The target is a CENP-V/GFA domain-containing protein: MQIDGQCHCGNVTYHAEIDPENVGICHCTDCQRLTGSPFRVTVSTPRDKLHFTGSPPKSYVKYGDNGRVRHQFFCPDCGAPVLTTGEGTDADIWGIRWGSINQRDALLPKHQSWRRSSVLWLDSIGALPGSETE

The starting antibody Fv, numbered sequentially along each chain: VH: EVQLVESGGGLVQPGGSLRLSCAASGFTITDYRIHWVRQAPGKGLEWVGLIKPKDGDTIYDPKFQDRATISADNSKNTAYLQMNSLRAEDTAVYYCARLAIVYLDYWGQGTLVTVSS VL: DIQMTQSPSSLSASVGDRVTITCRASRDIKNFLNWYQQKPGKAPKVLIYYAAILAEGVPSRFSGSGSGTDYTLTISSLQPEDFATYYCLQDDLDTYTFGQGTKVEIK

Computed backbone of the complex, before any changes:
């Protein structure tokens, strides 16, 4: 499946080939902090299947006194995150932030990890009062 | 602290062999790819090959394929370059380096191999 | 097999000058190109990866651009510490090819 994506302001752009089965949710507390959201949705693709097409992103945030490092790629102009990857063998896979993908409506999550850290209110979202607009 | 240290350089006769070591510290080599790069005096950088220490897979530049062997001893956190049938044009500083995302982020200081009689 | 043609092979410049260095690949390398700086007696140091992403700790006067087969390293205002040899490196997952280098010297 061919996709394209961007940051919020549109300066950072990319093209990728992805497998729509490779859509995952991570509930871990690090993912909650990294996203500012109850969980992270990531589309995984091999390193050679993604190409930057616009302005370059900036890399930030290192983790791991355990020796594992994650690079977070974001737009330096608007701050929107677009990609993540590791180092060494962990860099063979791009983690694409689902929200940056223009075709995201066709990309349904297929699996999840760290369910024991899942926020308890996720199952009740549908019961909350809501509006069609603001 | 991430560090790579090459050793095993020195004077070698034509037709001889070398075995260079790349000792890694501050990271586990099975998590990375280890590259060998050389530089003849006054010349540019030349890629020799790489190893994926986790499974032992190797890739070589074709010009070295028939006489170079890259290996790893994961228990010693060390990669090796063996070269046979040495010639004068093999005189170079030999570096090892690790591949981070898509670039070589940490390099050793290099070890000089001189091939002459 | 990818061939990398780097130009010029050397240049002379003054502090404050804008410097450009080019690499041409024999086929489309889809921005899988890195730029390295090497000072005499030292190992190379990465400046730019994925054609345009600035490596951590590298001054913003360095920038990379290009796509397809043609790539450029730019130093917007040359500093005394920038006199060095610069190499491009193509990463094709299966093979790795350096350009021949560009020596930047004091005028």
């Amino acid at each position: 499946m061919q996709i394209d994506g961007q940051c919020h302001c549109g300066n950072v752009t990319y093209h990728a080939e992805i497998d729509p089965e490779n859509v995952g949710i991570c509930h871990c507390t690090d993912c909650q902090r990294l996203t500012g959201s109850p969980f992270r949705v990531t589309v995984s693709t091999p390193r050679d299947k993604l190409h930057f097409t616009g302005s370059p992103p900036k890399s930030y945030v290192k983790y791991g006194d355990n020796g594992r490092v994650r690079h977070q790629f974001f737009c330096p102009d608007c701050g929107a995150p677009v990609l993540t990857t590791g180092e060494g063998t962990d860099a063979d896979i791009w983690g694409i932030r689902w929200g940056s993908i223009n075709q995201r409506d066709a990309l349904l999550p297929k699996h999840q990890s760290w369910r024991r850290s899942s926020v308890l209110w996720l199952d009740s979202i549908g019961a909350l009062p809501g509006s069609e607009t603001e | 602290e991430v560090q790579l240290v090459e050793s095993g350089g020195g004077l070698v006769q034509p037709g001889g062999s070398l075995r260079l070591s790349c000792a890694a510290s501050g990271f586990t080599i099975t998590d990375y790819r280890i590259h060998w790069v050389r530089q003849a005096p006054g010349k540019g950088l030349e890629w020799v090959g790489l190893i994926k220490p986790k499974d032992g897979d190797t890739i070589y530049d074709p010009k070295f394929q028939d006489r170079a062997t890259i290996s790893a001893d994961n228990s010693k956190n060390t990669a090796y370059l063996q070269m046979n049938s040495l010639r004068a044009e093999d005189t170079a500083v030999y570096y090892c380096a690790r591949l981070a995302i898509v670039y070589l982020d940490y390099w050793g200081q290099g070890t000089l191999v001189t091939v002459s009689s | 097999d990818i061939q990398m043609t780097q130009s010029p092979s050397s240049l002379s410049a003054s502090v404050g000058d804008r410097v450009t260095i080019t690499c041409r690949a024999s086929r489309d390398i889809k921005n899988f190109l890195n730029w390295y700086q090497q000072k005499p007696g030292k190992a190379p140091k990465v400046l730019i990866y994925y054609a345009a992403i600035l490596a951590e700790g590298v001054p913003s006067r360095f920038s990379g651009s290009g796509s397809g087969t043609d790539y450029t390293l730019t130093i917007s205002s040359l500093q005394p510490e920038d006199f060095a040899t610069y190499y491009c490196l193509q990463d094709d997952l299966d093979t790795y090819t350096f350009g021949q280098g560009t020596k930047v010297e004091i005028k």

All structures and outcomes here come from computation, not from experiment.

The first variant combines heavy-chain Tyr32Arg with light-chain Tyr96Leu and is strongly disfavored by the calculation. In the starting design, Tyr32 hydrogen-bonds to target Glu87 and lies against Glu87 and Gly88, while Tyr96 only grazes target Arg47. The variant cannot be placed reliably on the target, so its contacts offer no explanation. The starting design remains the current lead.

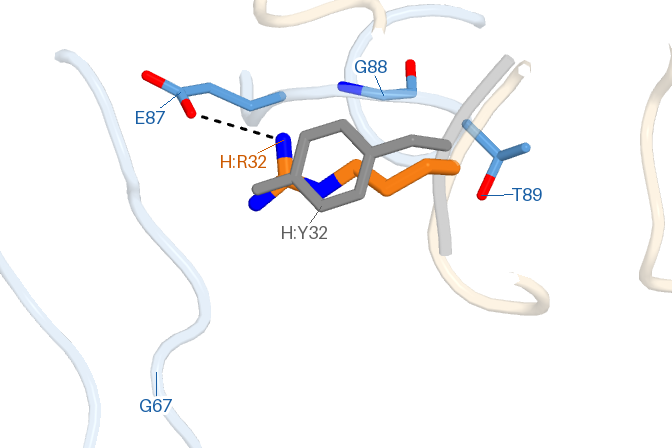
Heavy-chain Tyr32Arg, with the old side chain in gray, the new one in orange, and target Gly67, Glu87, Gly88 and Thr89 in blue. Here and below, any dashes link polar atoms that lie close in one sampled model; a bond that most other predictions lack is treated as absent in the text.

Heavy-chain Arg33Tyr and Ile101Met give a better predicted binder. Arg33 forms a salt bridge with target Asp92 but sits near the like charge of target Arg47. Tyrosine hydrogen-bonds to Asp92 and rests on target Thr89, plausibly relieving repulsion. At position 101, a backbone hydrogen bond to Arg47 is lost, but the longer methionine extends the packing from target His71 to Phe73 and Thr85. Either swap could be responsible, and both enter the current lead.

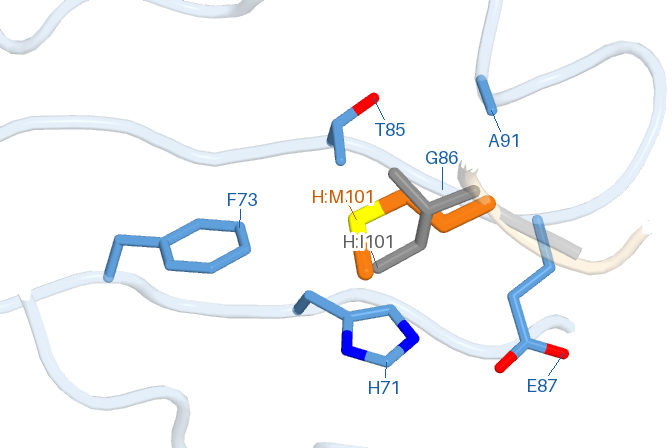
Heavy-chain Ile101Met beside target His71, Phe73 and Thr85.

Light-chain Lys30Phe with Phe32Asn leaves the prediction about the same. The new ring at 30 settles against target His51, which lysine only brushes, while Asn32 gives up packing against target Asp48. Elsewhere, heavy-chain Tyr32 and Arg98 lose their polar bonds to target Glu87, and light-chain Ile53 leaves target Phe52. The gain may offset these losses, and neither swap is kept.

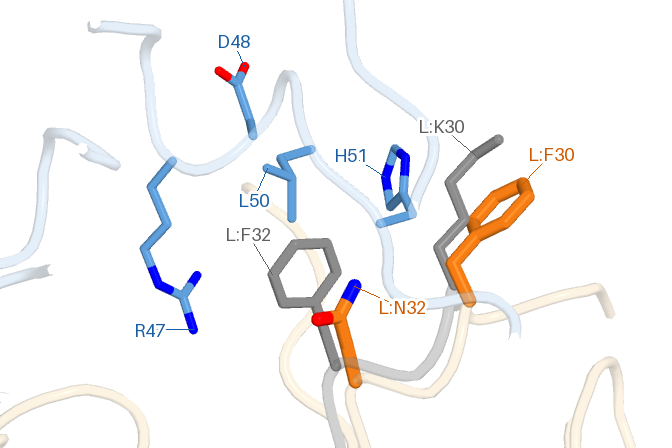
Light-chain Lys30Phe and Phe32Asn near target Arg47, Asp48, Leu50 and His51.

Heavy-chain Asp31Thr and Ala100Gly together are expected neither to help nor to hurt. Threonine drops the salt bridge to target Arg68, and glycine drops the packing against target Glu87, while heavy-chain Tyr33 gains packing against target Asp92. Both swapped positions keep their backbone hydrogen bonds, to target Thr89 and Gly88 respectively, which may explain the tolerance. The current lead stays.

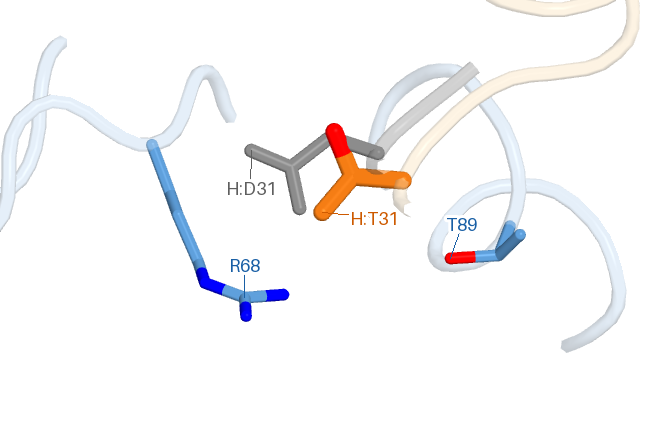
Heavy-chain Asp31Thr with target Arg68 and Thr89.

Pairing heavy-chain Tyr103Arg with light-chain Tyr49His makes a far poorer predicted binder, which is set aside. Tyr103 has only marginal contact with target His71, whereas the framework residue Tyr49 leans on target Phe73. No dependable complex emerges, so it is only an inference that this aromatic patch suits charged or more polar partners badly.

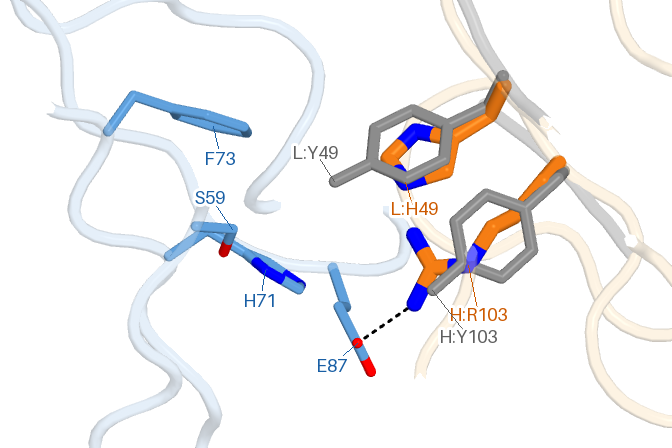
Heavy-chain Tyr103Arg and light-chain Tyr49His near target Ser59, His71, Phe73 and Glu87.

Heavy-chain Met101Gly with light-chain Tyr49Met is expected to hurt greatly and is not adopted. In the current lead, Met101 covers target His71, Phe73 and Thr85, and Tyr49 also meets Phe73. Removing one side chain and the other's ring probably strips this surface of nonpolar cover, although the variant's placement is too uncertain to show it.

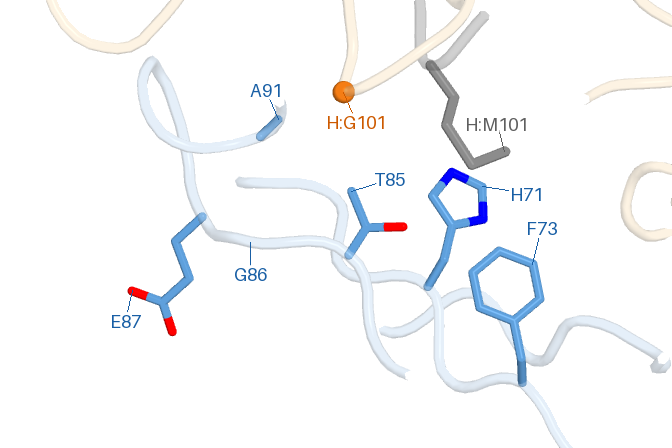
Heavy-chain Met101Gly facing target His71, Phe73 and Thr85.

The calculation is essentially indifferent to light-chain Lys30Phe combined with Thr95Ser. Phenylalanine again makes fuller contact with target His51, and neither residue at 95 engages the target steadily. Heavy-chain Met101 also reaches target Trp94. Added contact evidently need not improve a prediction, and the current lead is unchanged.

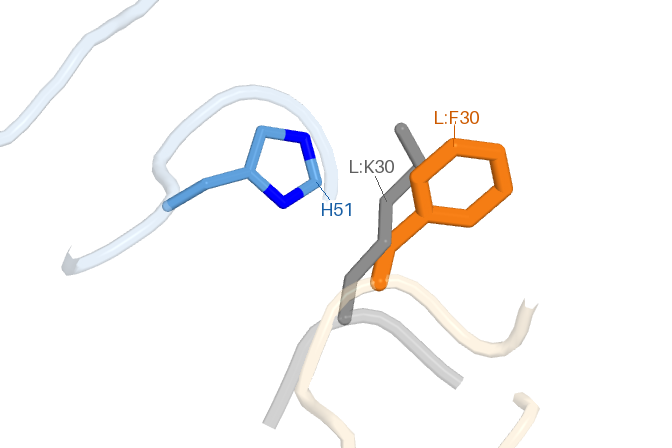
Light-chain Lys30Phe next to target His51.

Heavy-chain Tyr33Lys plus light-chain Leu93Gly is disfavored by the calculation and dropped. Lysine makes a salt bridge with target Asp92 in place of tyrosine's hydrogen bond, but loses the packing against target Thr89. Glycine gives up leucine's contact with target Asp48 and only skims Arg47. A charge pair apparently does not repay the packing lost across the two sites.

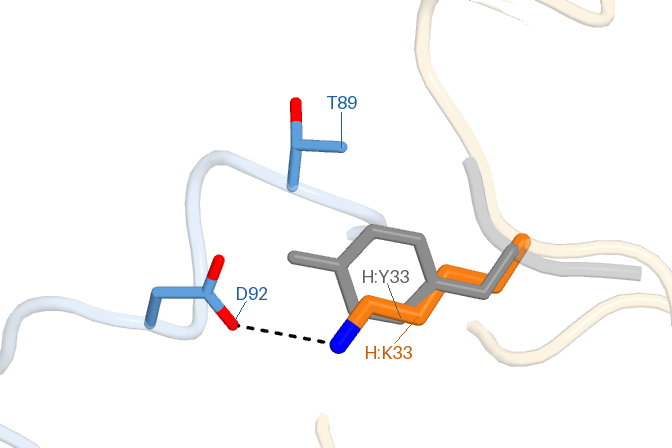
Heavy-chain Tyr33Lys with target Thr89 and Asp92.

With heavy-chain Asp31Val and light-chain Phe32Asp, predicted binding hardly moves. Valine loses the salt bridge to target Arg68 but preserves backbone hydrogen bonding to Thr89, as threonine does. Asp32 no longer lies against target Asp48 and only brushes His51. Neither original side chain seems essential, though both stay in the current lead.

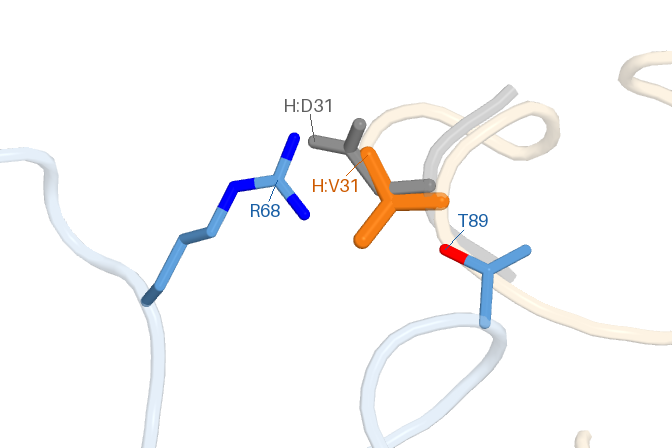
Heavy-chain Asp31Val with target Arg68 and Thr89.

Heavy-chain Ala100Gly, now with light-chain Asp94Lys, is favored by the calculation. Glycine sheds the contact with target Glu87 but holds the backbone bond to Gly88. Meanwhile, heavy-chain Tyr33 gains packing against target Gly88 and Asp92, and heavy-chain Lys52 against target Thr89, suggesting a closer fit around this loop. Asp94 has no steady contact, and Lys94 only just reaches target Asp48, but a positive charge may suit that acidic neighbor. Since Ala100Gly brings no net gain alongside Asp31Thr, it cannot take the credit alone. Both swaps join the current lead.

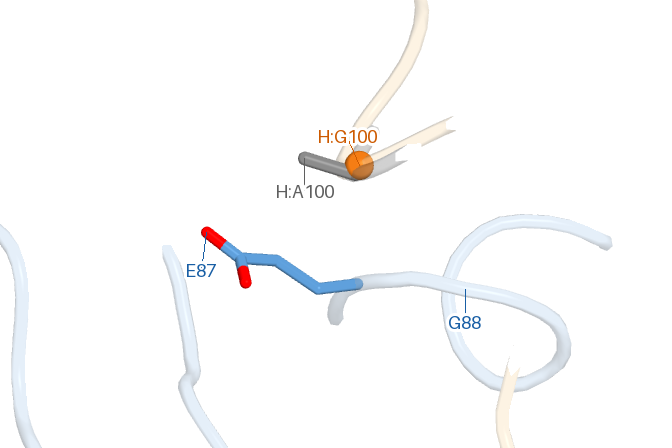
Heavy-chain Ala100Gly beside target Glu87 and Gly88.

A variant carrying heavy-chain Asp31Tyr and Met101Ser is a much poorer predicted binder and is discarded. Tyr31 retains the backbone bonds to target Thr89. Serine still meets target His71 but loses Phe73 and Thr85. The loss of nonpolar bulk at 101 is the likelier cause, though the pairing does not isolate it.

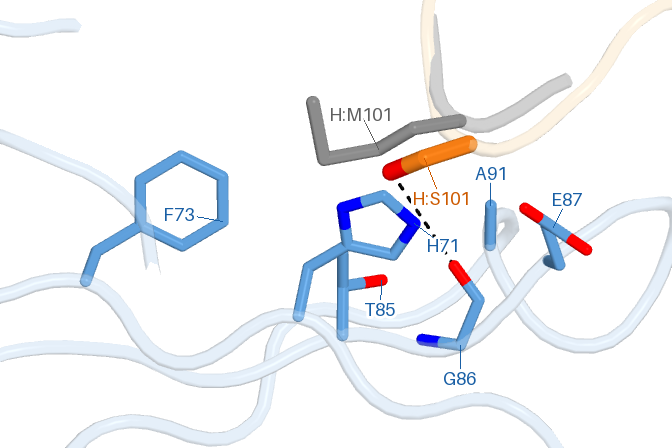
Heavy-chain Met101Ser facing target His71, Phe73 and Thr85.

Heavy-chain Tyr33Phe and light-chain Leu93Phe are expected to hurt, so the current lead stands. Without the hydroxyl, residue 33 cannot hydrogen-bond to target Asp92, and its packing along Gly88, Thr89 and Asp92 dwindles to a faint touch on Thr89. Phe93 rests against target Arg47 as leucine does. Heavy-chain Lys52 and light-chain Lys30 also lose their packing against target Thr89 and His51, respectively. The hydroxyl may be what holds the ring against the loop.

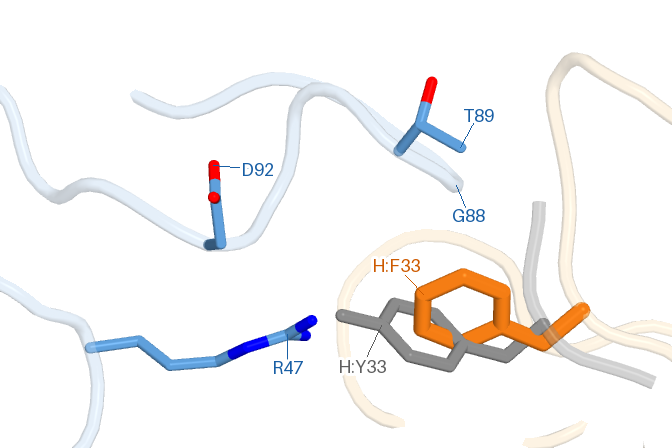
Heavy-chain Tyr33Phe among target Arg47, Gly88, Thr89 and Asp92.

The calculation heavily disfavors heavy-chain Gly100Asn with light-chain Phe32Ser, and neither is kept. Asparagine retains the backbone bond to target Gly88 and presses against Glu87, which loses its salt bridge to heavy-chain Arg98. Serine abandons target Asp48. New contacts from heavy-chain Lys52 to target Asp92 and heavy-chain Met101 to target Ala91 do not compensate. Other replacements of Phe32 are tolerated, so crowding at 100 is the more plausible cause. The broken bridge alone seems insufficient, since the Lys30Phe and Phe32Asn variant loses it without a net penalty.

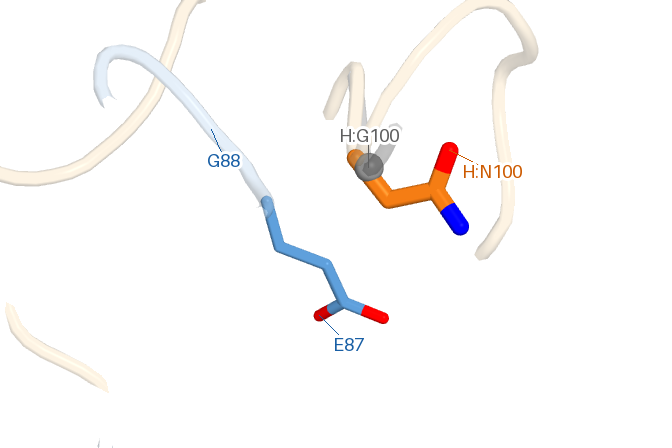
Heavy-chain Gly100Asn beside target Glu87 and Gly88.

Heavy-chain Met101Leu with light-chain Leu93Trp is predicted to bind about as well as the current lead, which it does not replace. Leu101 keeps target His71 but loses Phe73 and Thr85, Trp93 maintains contact with target Arg47, and heavy-chain Lys52 gains a salt bridge to target Asp92. Serine at 101 loses the same contacts in a variant that fares far worse, so leucine's hydrophobic bulk may matter more than its exact partners.

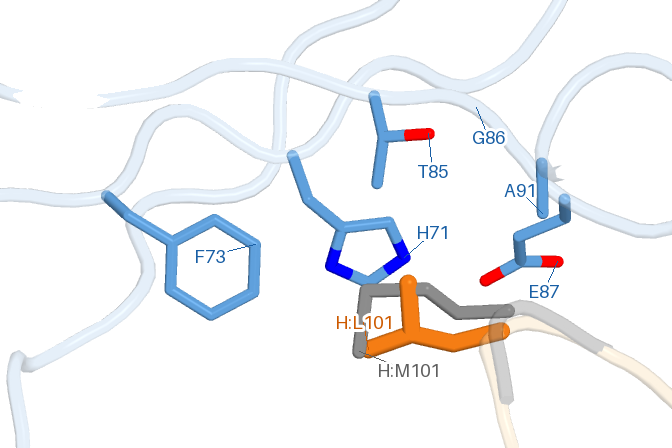
Heavy-chain Met101Leu facing target His71, Phe73 and Thr85.

Together, heavy-chain Tyr32Gln and Arg98Tyr are expected to hurt severely and are not carried forward. Glutamine trades ring packing against target Glu87 and Gly88 for a hydrogen bond to the Gly88 backbone, and Tyr98 replaces the Glu87 salt bridge with a glancing contact. Heavy-chain Gly100 loses its bond to Gly88, Met101 shifts from target His71 and Phe73 to Ala91, and heavy-chain Tyr103 picks up target Val61 and His71. This suggests that the original pair helps position the whole CDR-H3 loop.

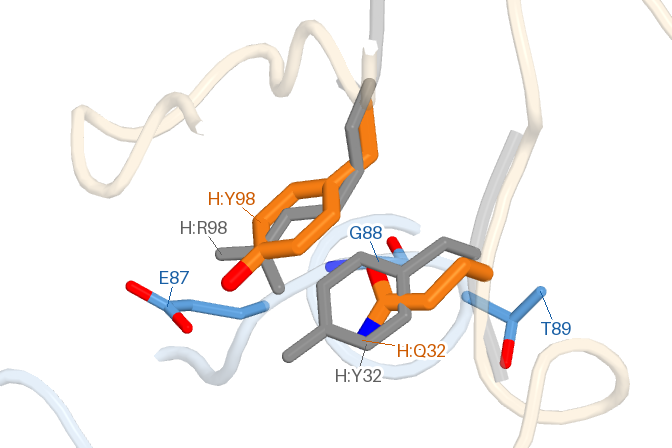
Heavy-chain Tyr32Gln and Arg98Tyr around target Glu87, Gly88 and Thr89.

Light-chain Tyr49Trp and Tyr50Trp yield a better predicted binder. Trp49 keeps target Phe73 and adds Trp94, while Trp50 keeps target Trp94 and exchanges Phe52 for Arg47 and Leu50. Heavy-chain Met101 also gains Trp94 and light-chain Phe32 gains target His51, although light-chain Ala52 leaves target Pro56. The larger rings probably cover this largely hydrophobic surface more fully. Their separate contributions are unknown, and both enter the current lead.

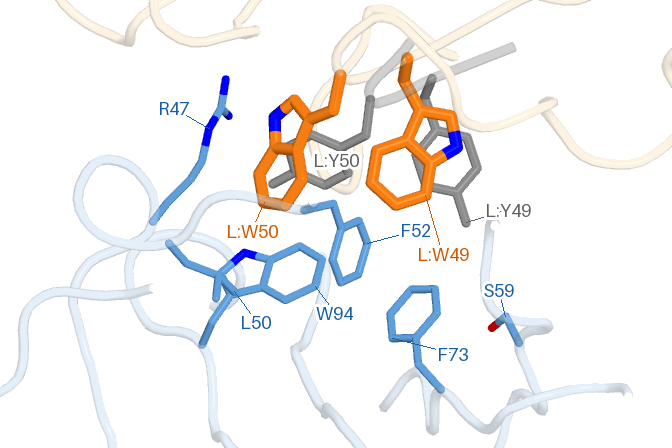
Light-chain Tyr49Trp and Tyr50Trp with target Arg47, Leu50, Phe52, Phe73 and Trp94.

The best design overall is a far better predicted binder than the start. It carries heavy-chain Arg33Tyr, Ala100Gly and Ile101Met, and light-chain Tyr49Trp, Tyr50Trp and Asp94Lys.

Its sequence: VH: EVQLVESGGGLVQPGGSLRLSCAASGFTITDYYIHWVRQAPGKGLEWVGLIKPKDGDTIYDPKFQDRATISADNSKNTAYLQMNSLRAEDTAVYYCARLGMVYLDYWGQGTLVTVSS VL: DIQMTQSPSSLSASVGDRVTITCRASRDIKNFLNWYQQKPGKAPKVLIWWAAILAEGVPSRFSGSGSGTDYTLTISSLQPEDFATYYCLQDDLKTYTFGQGTKVEIK

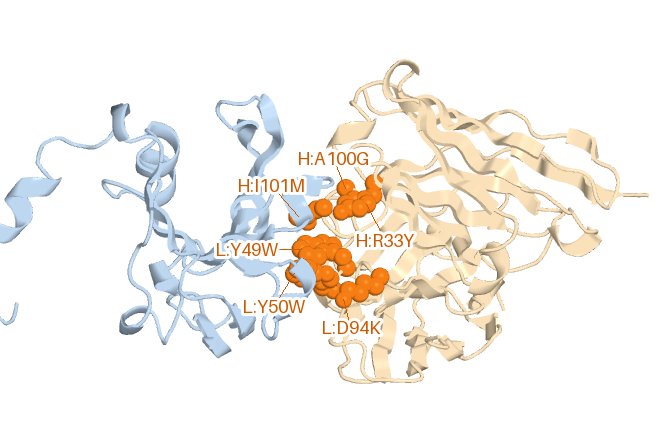
The final complex, with the target in pale blue, the binder in pale orange and side chains that differ from the start as orange spheres.

Along the target stretch from Glu87 to Asp92, the predictions favor a close, hydrogen-bonded fit by the heavy chain: Tyr32 and Arg98 at Glu87, a small residue at 100 bonding to the Gly88 backbone, and Tyr33 offering both ring and hydroxyl to Asp92. Heavy-chain position 31 holds target Thr89 through its backbone and accepts several side chains.

Over target His71, Phe73 and Trp94, they favor nonpolar bulk, with methionine or leucine at heavy-chain 101 and tryptophans at light-chain 49 and 50. Near target Arg47 and Asp48, the preferred design retains the salt bridge from light-chain Asp91 to Arg47 and has lysine at light-chain 94, while light-chain 30, 32 and 93 allow some variety.

Judging from paired swaps, the predictions argue against a tiny or polar residue at heavy-chain 101, added bulk at 100, a positive charge or missing hydroxyl at 33, replacement of heavy-chain Tyr32 and Arg98, and loss of the large rings at heavy-chain 103 and light-chain 49.